# A minibinder against a RICIN domain-containing protein

The target was a RICIN domain-containing protein from Streptomycetaceae: MRKRIAAAISGAALIATGLAASPASAVETQYEHVVMHNNLCWDVPNSNAYAGAQVQQYGCNGTAAQKWSWRQVDATHYEVRTALNPGLCLNNWEGGDKVGNHIKLYPCDASNADRLVNFVRTGSHGQVQPKSAWKTCISGWGGNNWGDELRLNTCMDVANQNIGEWG

The starting binder had 73 residues: MWRIEGDIIIFEVSNGTFRYRIEGDVAYLVSMSSDATPEDGDEVNRLAEELRRALPAPLRVTSLPSYLERRAA

Modelled complex:
């Protein structure tokens, strides 16, 4: 167990377990809901995952349409993959830091800032922001209604942007 | 620059401070400056890599909300 790992690591096992070959650096979460503080979940409408599908907020229902895995790219950035098709990620459709940009599905690409997000922490909760943005965050567009699109809006500590623990 | 105080890693970056709590082989984000910019995130990433190279054992630094991270495989 630990003795074999320690003893073997000093020789060829050390070389075989070299840092360059370790997939552990590509850690990802289990597929789970992303629940906003308005009690709505990030959702793929009609469970229909395709490149260009507009992501929405919707009543949380436990389906694969609402389950997402976060794959770590570095200490501050993540891909967000839909359970319906893990090759598709959240994408800042128009790019850049613009209020009103749409959050749609597109093939995952960890080299593209539009396909990565960071978490902007405010206490025990925070907002999710594309890597290509800095003043806008993923928001339920128009407020708190089922079916409202997810789009970028000015980052604010409000229920239709916040994820994380309450208080 | 980075430093460790007890079980807290502190990254000082251009627009403030990011603090991570060490729990085993993972360090979780517990606070960050409210005015963080994309450059600050890049600084944290560079500092986290420097820290990893300085440590004798692997340590993964993550900024994902802890309730999501604790379900990671």
């Amino acid at each position: 167990m630990r003795k074999r790992i320690a003893a073997a690591i000093s020789g060829a096992a050390l070389i075989a377990t070299g840092l360059a070959a370790s997939p552990a650096s590509a850690v990802e979460t289990q597929y789970e809901h992303v629940v906003m503080h308005n009690n709505l979940c990030w959702d793929v409408p009609n469970s229909n995952a395709y490149a260009g599908a507009q992501v929405q907020q919707y009543g949380c229902n436990g389906t694969a349409a609402q389950k997402w895995s976060w794959r770590q790219v570095d200490a501050t950035h993540y891909e967000v993959r839909t359970a319906l098709n893990p090759g598709l990620c959240l994408n800042n459709w128009e790019g850049g830091d613009k209020v009103g940009n749409h959050i749609k599905l597109y093939p995952c690409d960890a080299s593209n800032a539009d396909r990565l997000v960071n978490f902007v922490r405010t206490g025990s909760h925070g907002q999710v922001q594309p890597k290509s943005a800095w003043k806008t965050c993923i928001s339920g567009w128009g407020g708190n209604n089922w079916g409202d699109e997810l789009r970028l809006n000015t980052c604010m500590d409000v229920a239709n942007q916040n994820i994380g623990e309450w208080g | 620059m980075w430093r460790i105080e007890g079980d807290i890693i502190i990254f000082e970056v251009s627009n403030g401070t990011f603090r991570y709590r060490i729990e085993g082989d993972v360090a979780y984000l517990v606070s960050m400056s409210s005015d963080a910019t994309p450059e600050d995130g890049d600084e944290v990433n560079r500092l986290a890599e420097e820290l990893r190279r300085a440590l004798p054992a692997p340590l993964r630094v993550t900024s994902l909300p802890s309730y999501l991270e604790r379900r990671a495989a």

The site centered on the target's W70 to Y78 stretch, with V27 to H33, N118 to R121, W134 and I163 to W166 nearby. The binder met it with strands 4 and 5, two helices and the loop from S63 to P65.

All structures were modelled, and computation rather than experiment decided whether a mutation helped, hurt or preserved binding. Each mutant was compared with its parent, the best design up to then. Mutations always refer to the binder.

## Strand 5 and the loop beside target Y78

The first mutant was P38E+V61I+T62D+L64F. P38 had rested on target W134, V61 on target A75 and L64 on target W70 and Y78, while T62 hydrogen-bonded to that tyrosine. The mutant was far inferior by the score and had no reliable pose. Added charge or bulk may have disturbed these contacts.

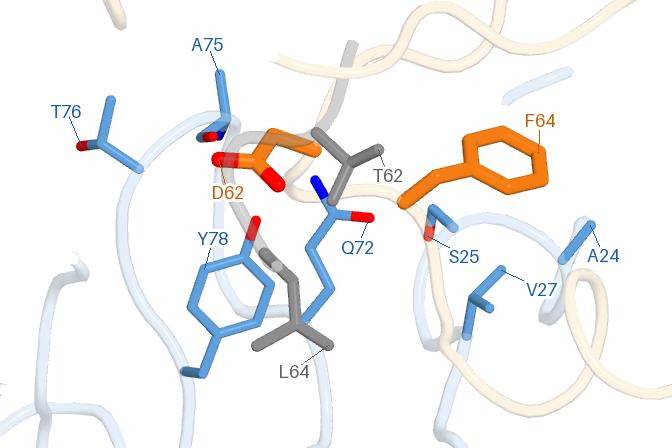
L64F and T62D overlaid on the parent's pose near target Q72, A75 and Y78, with old side chains gray, new ones orange and target residues blue. Dashes in these pictures mark polar contacts in a single prediction; some don't hold up in repeat predictions, and the text doesn't count them.

In D42E+S63F+P65V+Y67L, D42 had only grazed target K131. S63 had hydrogen-bonded to target A75 and Y78, and P65 and Y67 had leaned on target F119 and G164, respectively. Binding was predicted to weaken greatly, and the binder could not be placed with confidence. Phenylalanine may have been too large where serine brought the backbones together.

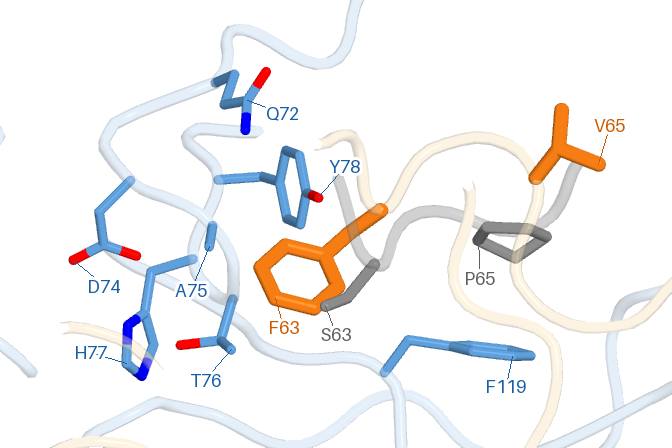
S63F and P65V overlaid on the parent's pose near target A75, Y78 and F119.

V61T+A73R changed a valine that packed on target A75 and bonded through its backbone to target Q72, along with an alanine lacking a steady partner. It was much inferior by the score, with an uncertain pose. Threonine resembles valine in shape, so its polarity was a possible cause, though untested alone.

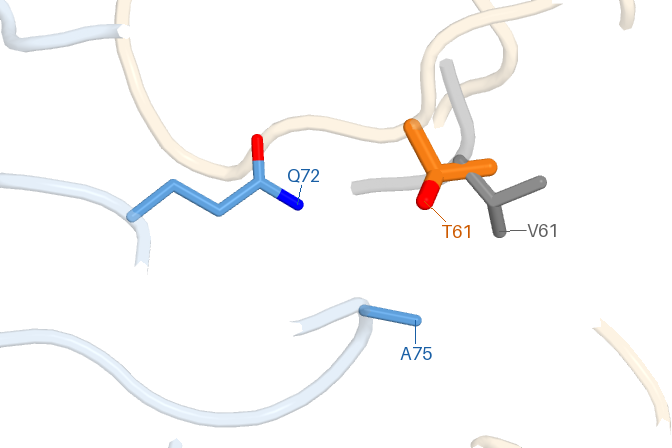
V61T overlaid on the parent's pose beside target Q72 and A75.

## Strand 4 and the aromatic patch

Next came M32W+G41S+L64M+E69R. M32 had lain against target V120 and R121 and L64 against target W70 and Y78; G41 had brushed target T76, and E69 had no lasting contact. The set was predicted to weaken binding sharply. Without a dependable model, no single cause could be identified.

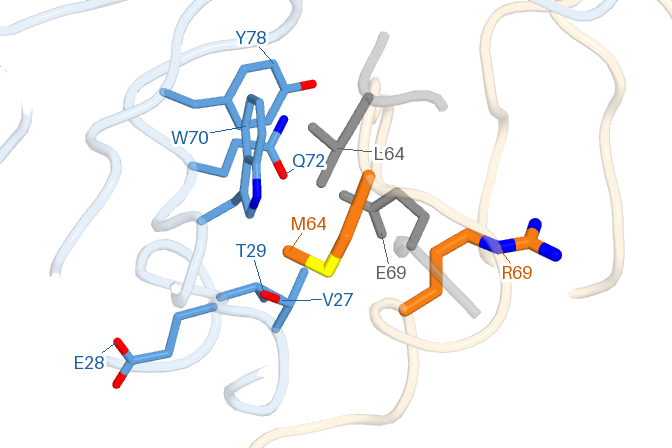
L64M and E69R overlaid on the parent's pose near target T29, W70 and Y78.

L29F+R60M+L64Y+R71Y replaced L29, which touched target R121, and R60, which packed on target V27 and hydrogen-bonded to target Q72. L64 had sat on the target's aromatic pair, and R71 had skimmed target T29 and Q30. By the score this mutant was far inferior, and its placement was unresolved. Methionine's inability to supply arginine's hydrogen bond may have contributed.

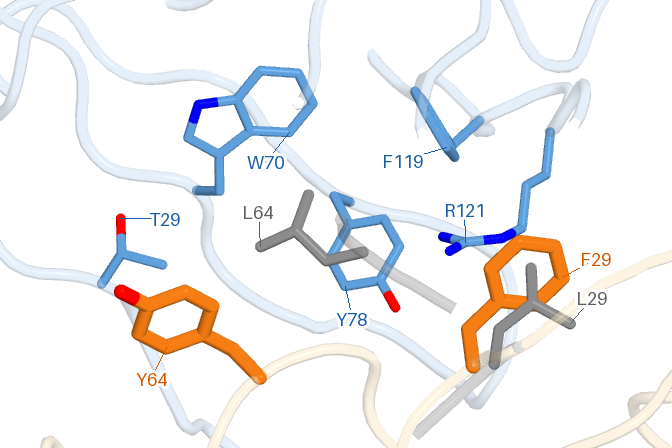
L64Y and L29F overlaid on the parent's pose near target W70, Y78 and R121.

M32E+P38V altered the residues resting on target V120 and R121 and on target W134. A large loss of binding was predicted, with no trustworthy pose. Offering a negative charge near the target's arginine was apparently not enough, at least alongside the loss of proline's rigid ring.

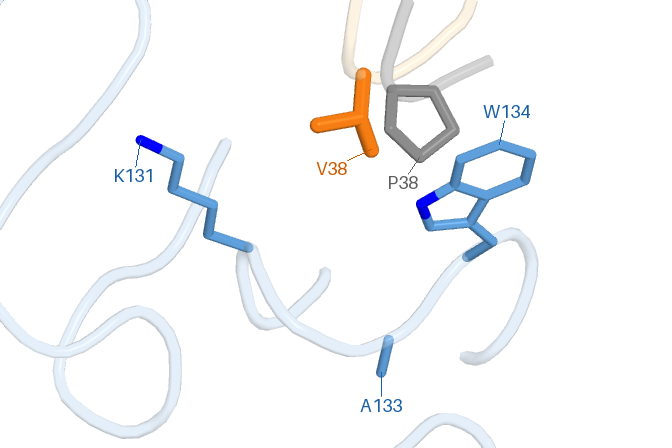
P38V near target K131, A133 and W134.

M32H+L64F+R71S again changed the partners of target V120, R121, W70 and Y78, plus an arginine lightly touching target T29 and Q30. It proved greatly inferior by the score and lacked a settled pose. The rigid rings may have fitted less well than the aliphatic chains they replaced.

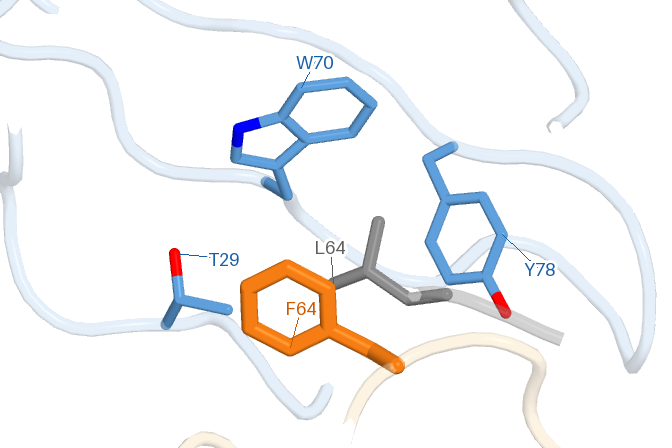
L64F overlaid on the parent's pose beside target T29, W70 and Y78.

In R60G+S63H+L64D+A73P, the old residues had engaged target V27 and Q72 (R60), A75 and Y78 (S63), and W70 and Y78 (L64); A73 had been free. Predicted binding weakened severely, and no convincing complex emerged. Removing the arginine side chain and putting a charge against aromatic rings were both plausible costs.

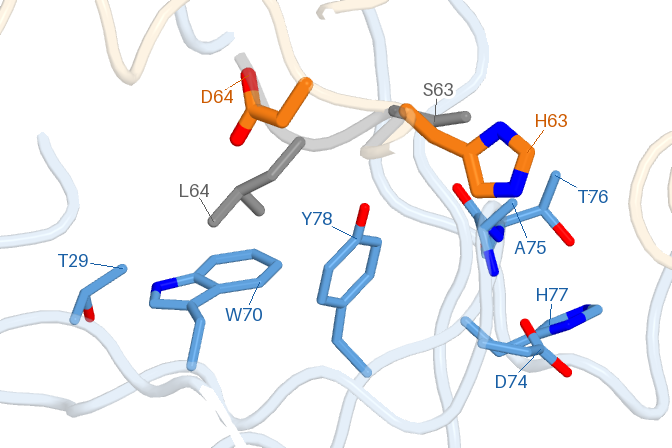
S63H and L64D overlaid on the parent's pose near target W70, A75 and Y78.

## Around target T76 and W134

Y20F+T62V removed hydroxyls from Y20, which barely reached target A75 and T76, and T62, which hydrogen-bonded to target Y78. The pair was far inferior by the score, with no reliable placement. Losing the threonine's bond may have mattered in this parent, but so might the tyrosine's role in the binder's fold.

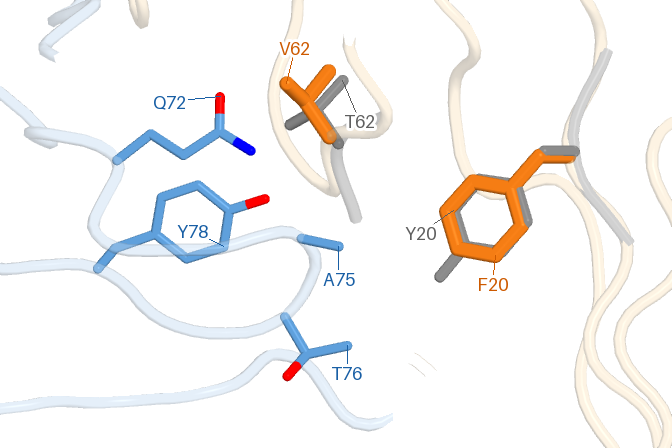
T62V and Y20F overlaid on the parent's pose near target A75, T76 and Y78.

N45H+T62L+L64I changed N45, which had hydrogen-bonded to target D74, A75 and T76, together with T62 and L64, both partners of target Y78. These mutations were predicted to weaken binding greatly and left the pose in doubt. Histidine may have been too bulky for the asparagine's close polar contacts.

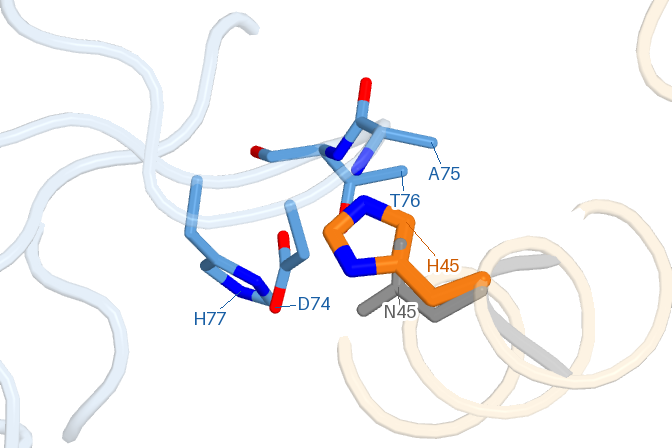
N45H overlaid on the parent's pose beside target D74, A75, T76 and H77.

With M32I+S63R+A72F, the contacts at stake were M32 on target V120 and R121, S63's bonds to target A75 and Y78, and A72's faint touch on target E28 and T29. The mutant was much inferior by the score and could not be positioned confidently. Crowding at binder position 63 was again a possible reason.

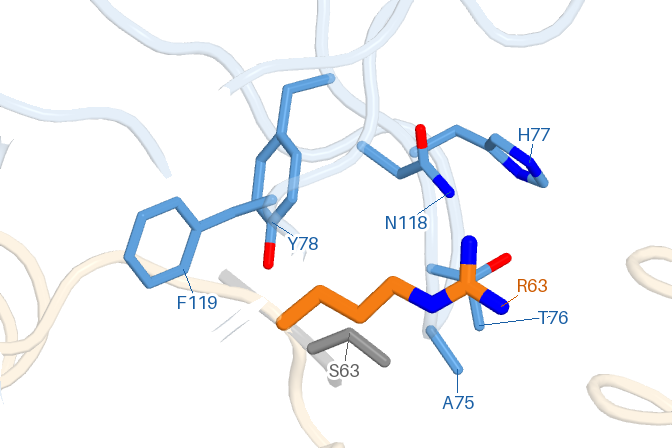
S63R near target A75, T76 and Y78.

S31D+A36V changed a serine that grazed target R121 and an alanine without a steady partner. It was superior by the score and became the parent. D31 still only grazed target R121, and V36 just reached target W134. Elsewhere, L64 gained packing on target F119 and P65 on target W166, while N45 stopped packing on target T76 and Y67 lost its bond to target G164. The mutated residues' own contacts did not explain the gain.

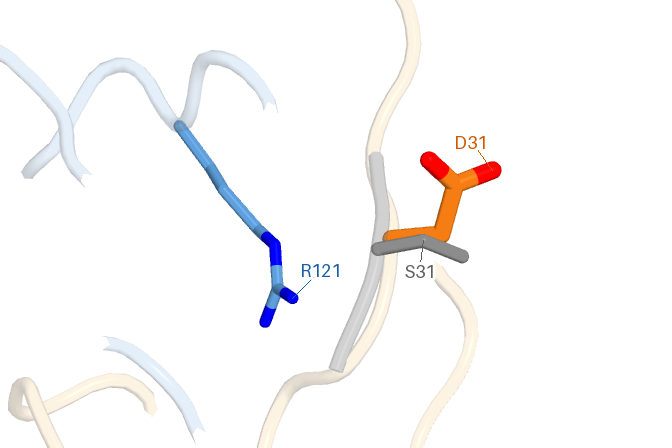
S31D beside target R121.

In that parent, the sites of M32Q+G41L+Y67W were engaged as follows: M32 packed on target V120 and R121, G41's backbone bonded to target T76, and Y67 lay on target G164. The mutations were predicted to strengthen binding, and all were kept. In a shifted pose, Q32 retained the packing and added a hydrogen bond to the backbone of target R121. L41 covered target T76, H77 and N118, while W67 spread over target F119 and I163 to E165. The larger nonpolar surfaces probably helped, though none was tested separately.

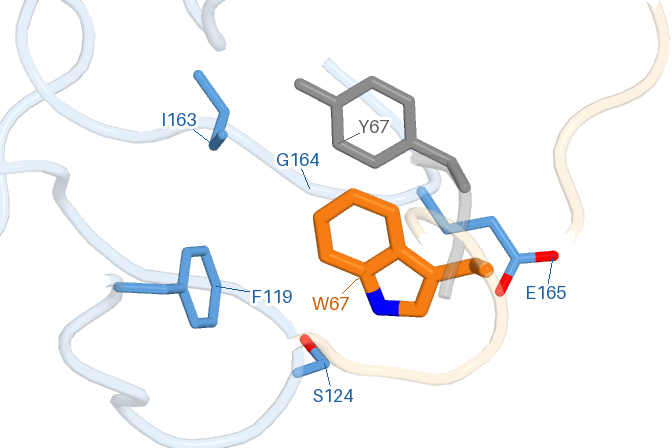
Y67W near target F119, I163, G164 and E165, with the old binder overlaid on the new pose.

V36W+S63L enlarged a valine at the edge of target W134 and the serine contacting target A75, T76 and Y78. Binding was predicted to weaken drastically, with no credible pose. Every larger residue tried at binder position 63 had fared this way, suggesting limited room, although each came with other mutations.

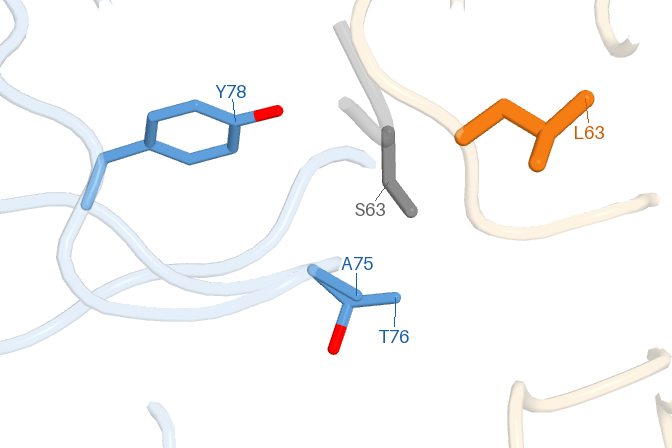
S63L beside target A75, T76 and Y78.

T17V+D31S+N45D+A72M included a return to serine at position 31. T17 had no steady contact, D31 had brushed target R121, N45 had bonded to target D74, A75 and T76, and A72 had skimmed target Q30 and E32. Superior by the score, this mutant became the parent.

The pose shifted again, and neither V17 nor S31 held a target contact. D45 hydrogen-bonded to target A75, T76 and H77, despite the like charge of target D74 nearby, and M72 packed on target V27 to T29. D42 gained a salt bridge to target K131 and V36 a backbone bond to target W134, while strand 4 lost backbone bonds to target R121. The new contacts presumably outweighed the losses.

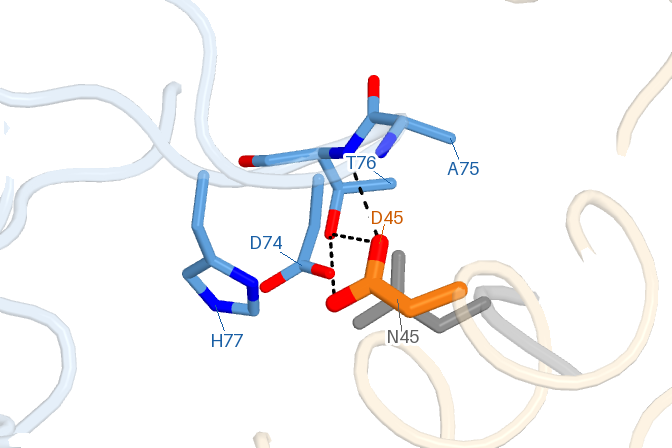
N45D among target D74, A75, T76 and H77.

## Helix 2 and its neighboring loops

L29A+L64Y changed the leucines packed on target R121 and on target W70, Y78 and F119. It was predicted to weaken binding. A29 barely reached target R121, whereas Y64 kept the aromatic contacts, added target T29 and bonded to the backbone of target W70 and Q72. Either the lost packing or the cost of accommodating tyrosine could have offset those additions.

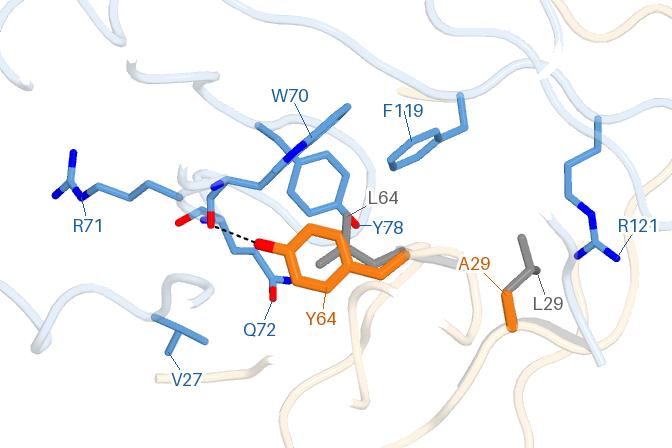
L64Y and L29A near target W70, Y78, F119 and R121, with the old binder overlaid on the new pose.

For L64A+S66A+A73R, L64 had covered the same aromatic patch, S66 had grazed target E165, and A73 had lain on target E28 and Q30. The mutant was about level by the score and was not kept. A64 lost target W70 but retained target Y78 and F119, and A66 had no steady partner. R73 formed a salt bridge with target E28, though near the positive target R81. Gains and losses may have cancelled.

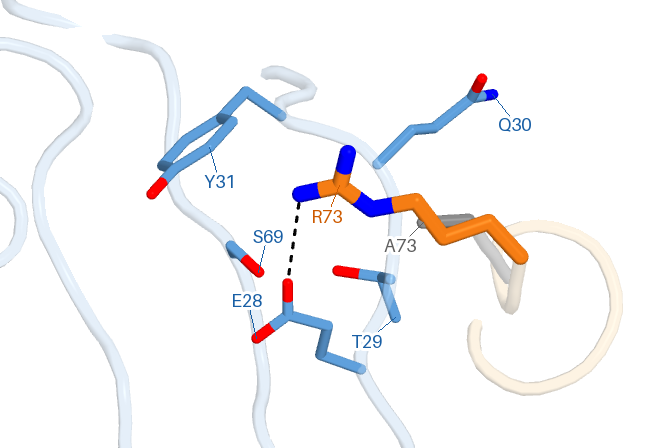
A73R near target E28, T29 and Q30.

T62L+R71Y replaced T62, by then only lightly touching target Q72, A75 and Y78, and R71, which packed on target E32 and paired backbones with target Q30. The mutant was inferior by the score. L62 remained marginal and Y71 kept the arginine's contacts, but R60 lost target Q72 and L64 lost its backbone bond to target Y78. These indirect losses may have been responsible.

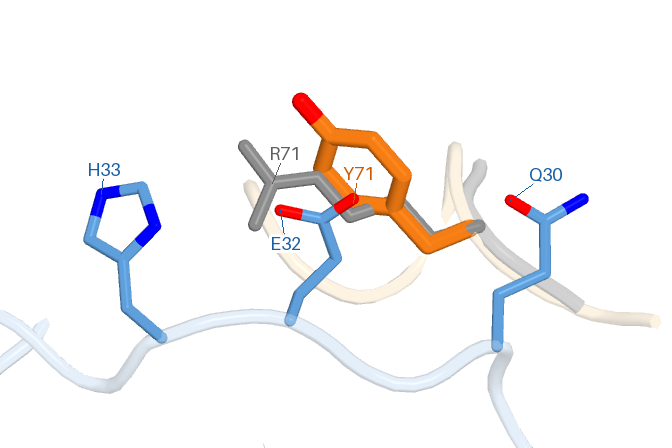
R71Y beside target Q30, E32 and H33.

P38F+L41N+P65F altered residues packed on target W134 (P38), T76 and N118 (L41), and F119 and W166 (P65). It was predicted to weaken binding greatly, and no firm pose was found. Losing the prolines' rigidity or the leucine's nonpolar surface could explain this.

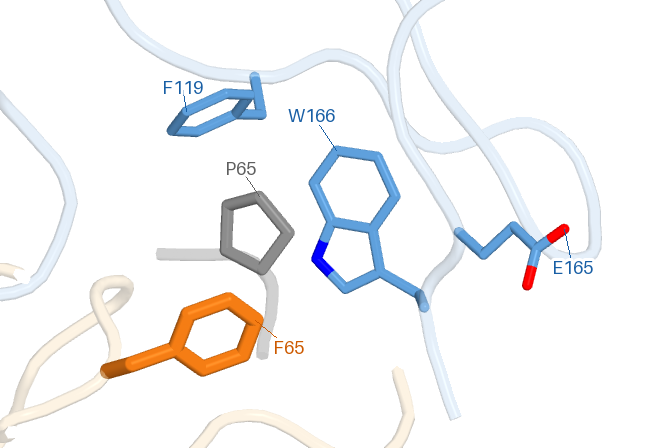
P65F overlaid on the parent's pose near target F119, E165 and W166.

## The interface as a whole

The best design carried T17V+M32Q+A36V+G41L+N45D+Y67W+A72M. It was far superior to the start by the score, with a confidently predicted interface.

Its sequence was: MWRIEGDIIIFEVSNGVFRYRIEGDVAYLVSQSSDVTPEDLDEVDRLAEELRRALPAPLRVTSLPSWLERRMA

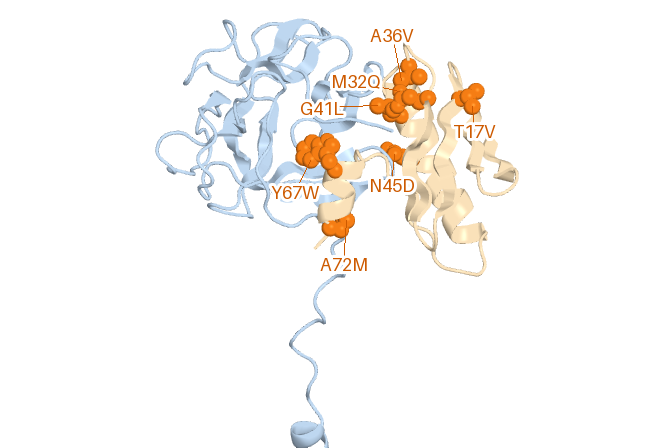
The final complex, with the target pale blue, the binder pale orange and side chains differing from the start as orange spheres.

Because mutations always came in groups, preferences at single positions remained inferences. At the center, the predictions favored R60 and V61 against target Q72, a small serine at 63 bonding to target A75 and Y78, and leucine at 64 on target W70, Y78 and F119, although alanine was tolerated in one combination. They also favored a compact hydrogen-bonding residue at 45 beside target T76, and prolines at 38 and 65 against the target's aromatic rings.

Around that core, the predictions favored substantial nonpolar side chains: L41 on target T76 and N118, W67 on target I163 and G164, and M72 on target V27 to T29. L29 and Q32 covered target R121, and D42 paired with target K131. They argued against bulk at 63, aromatic rings or negative charge at 64, replacing either proline, and changes that loosened the hydrogen bonds to target Q72 and Y78.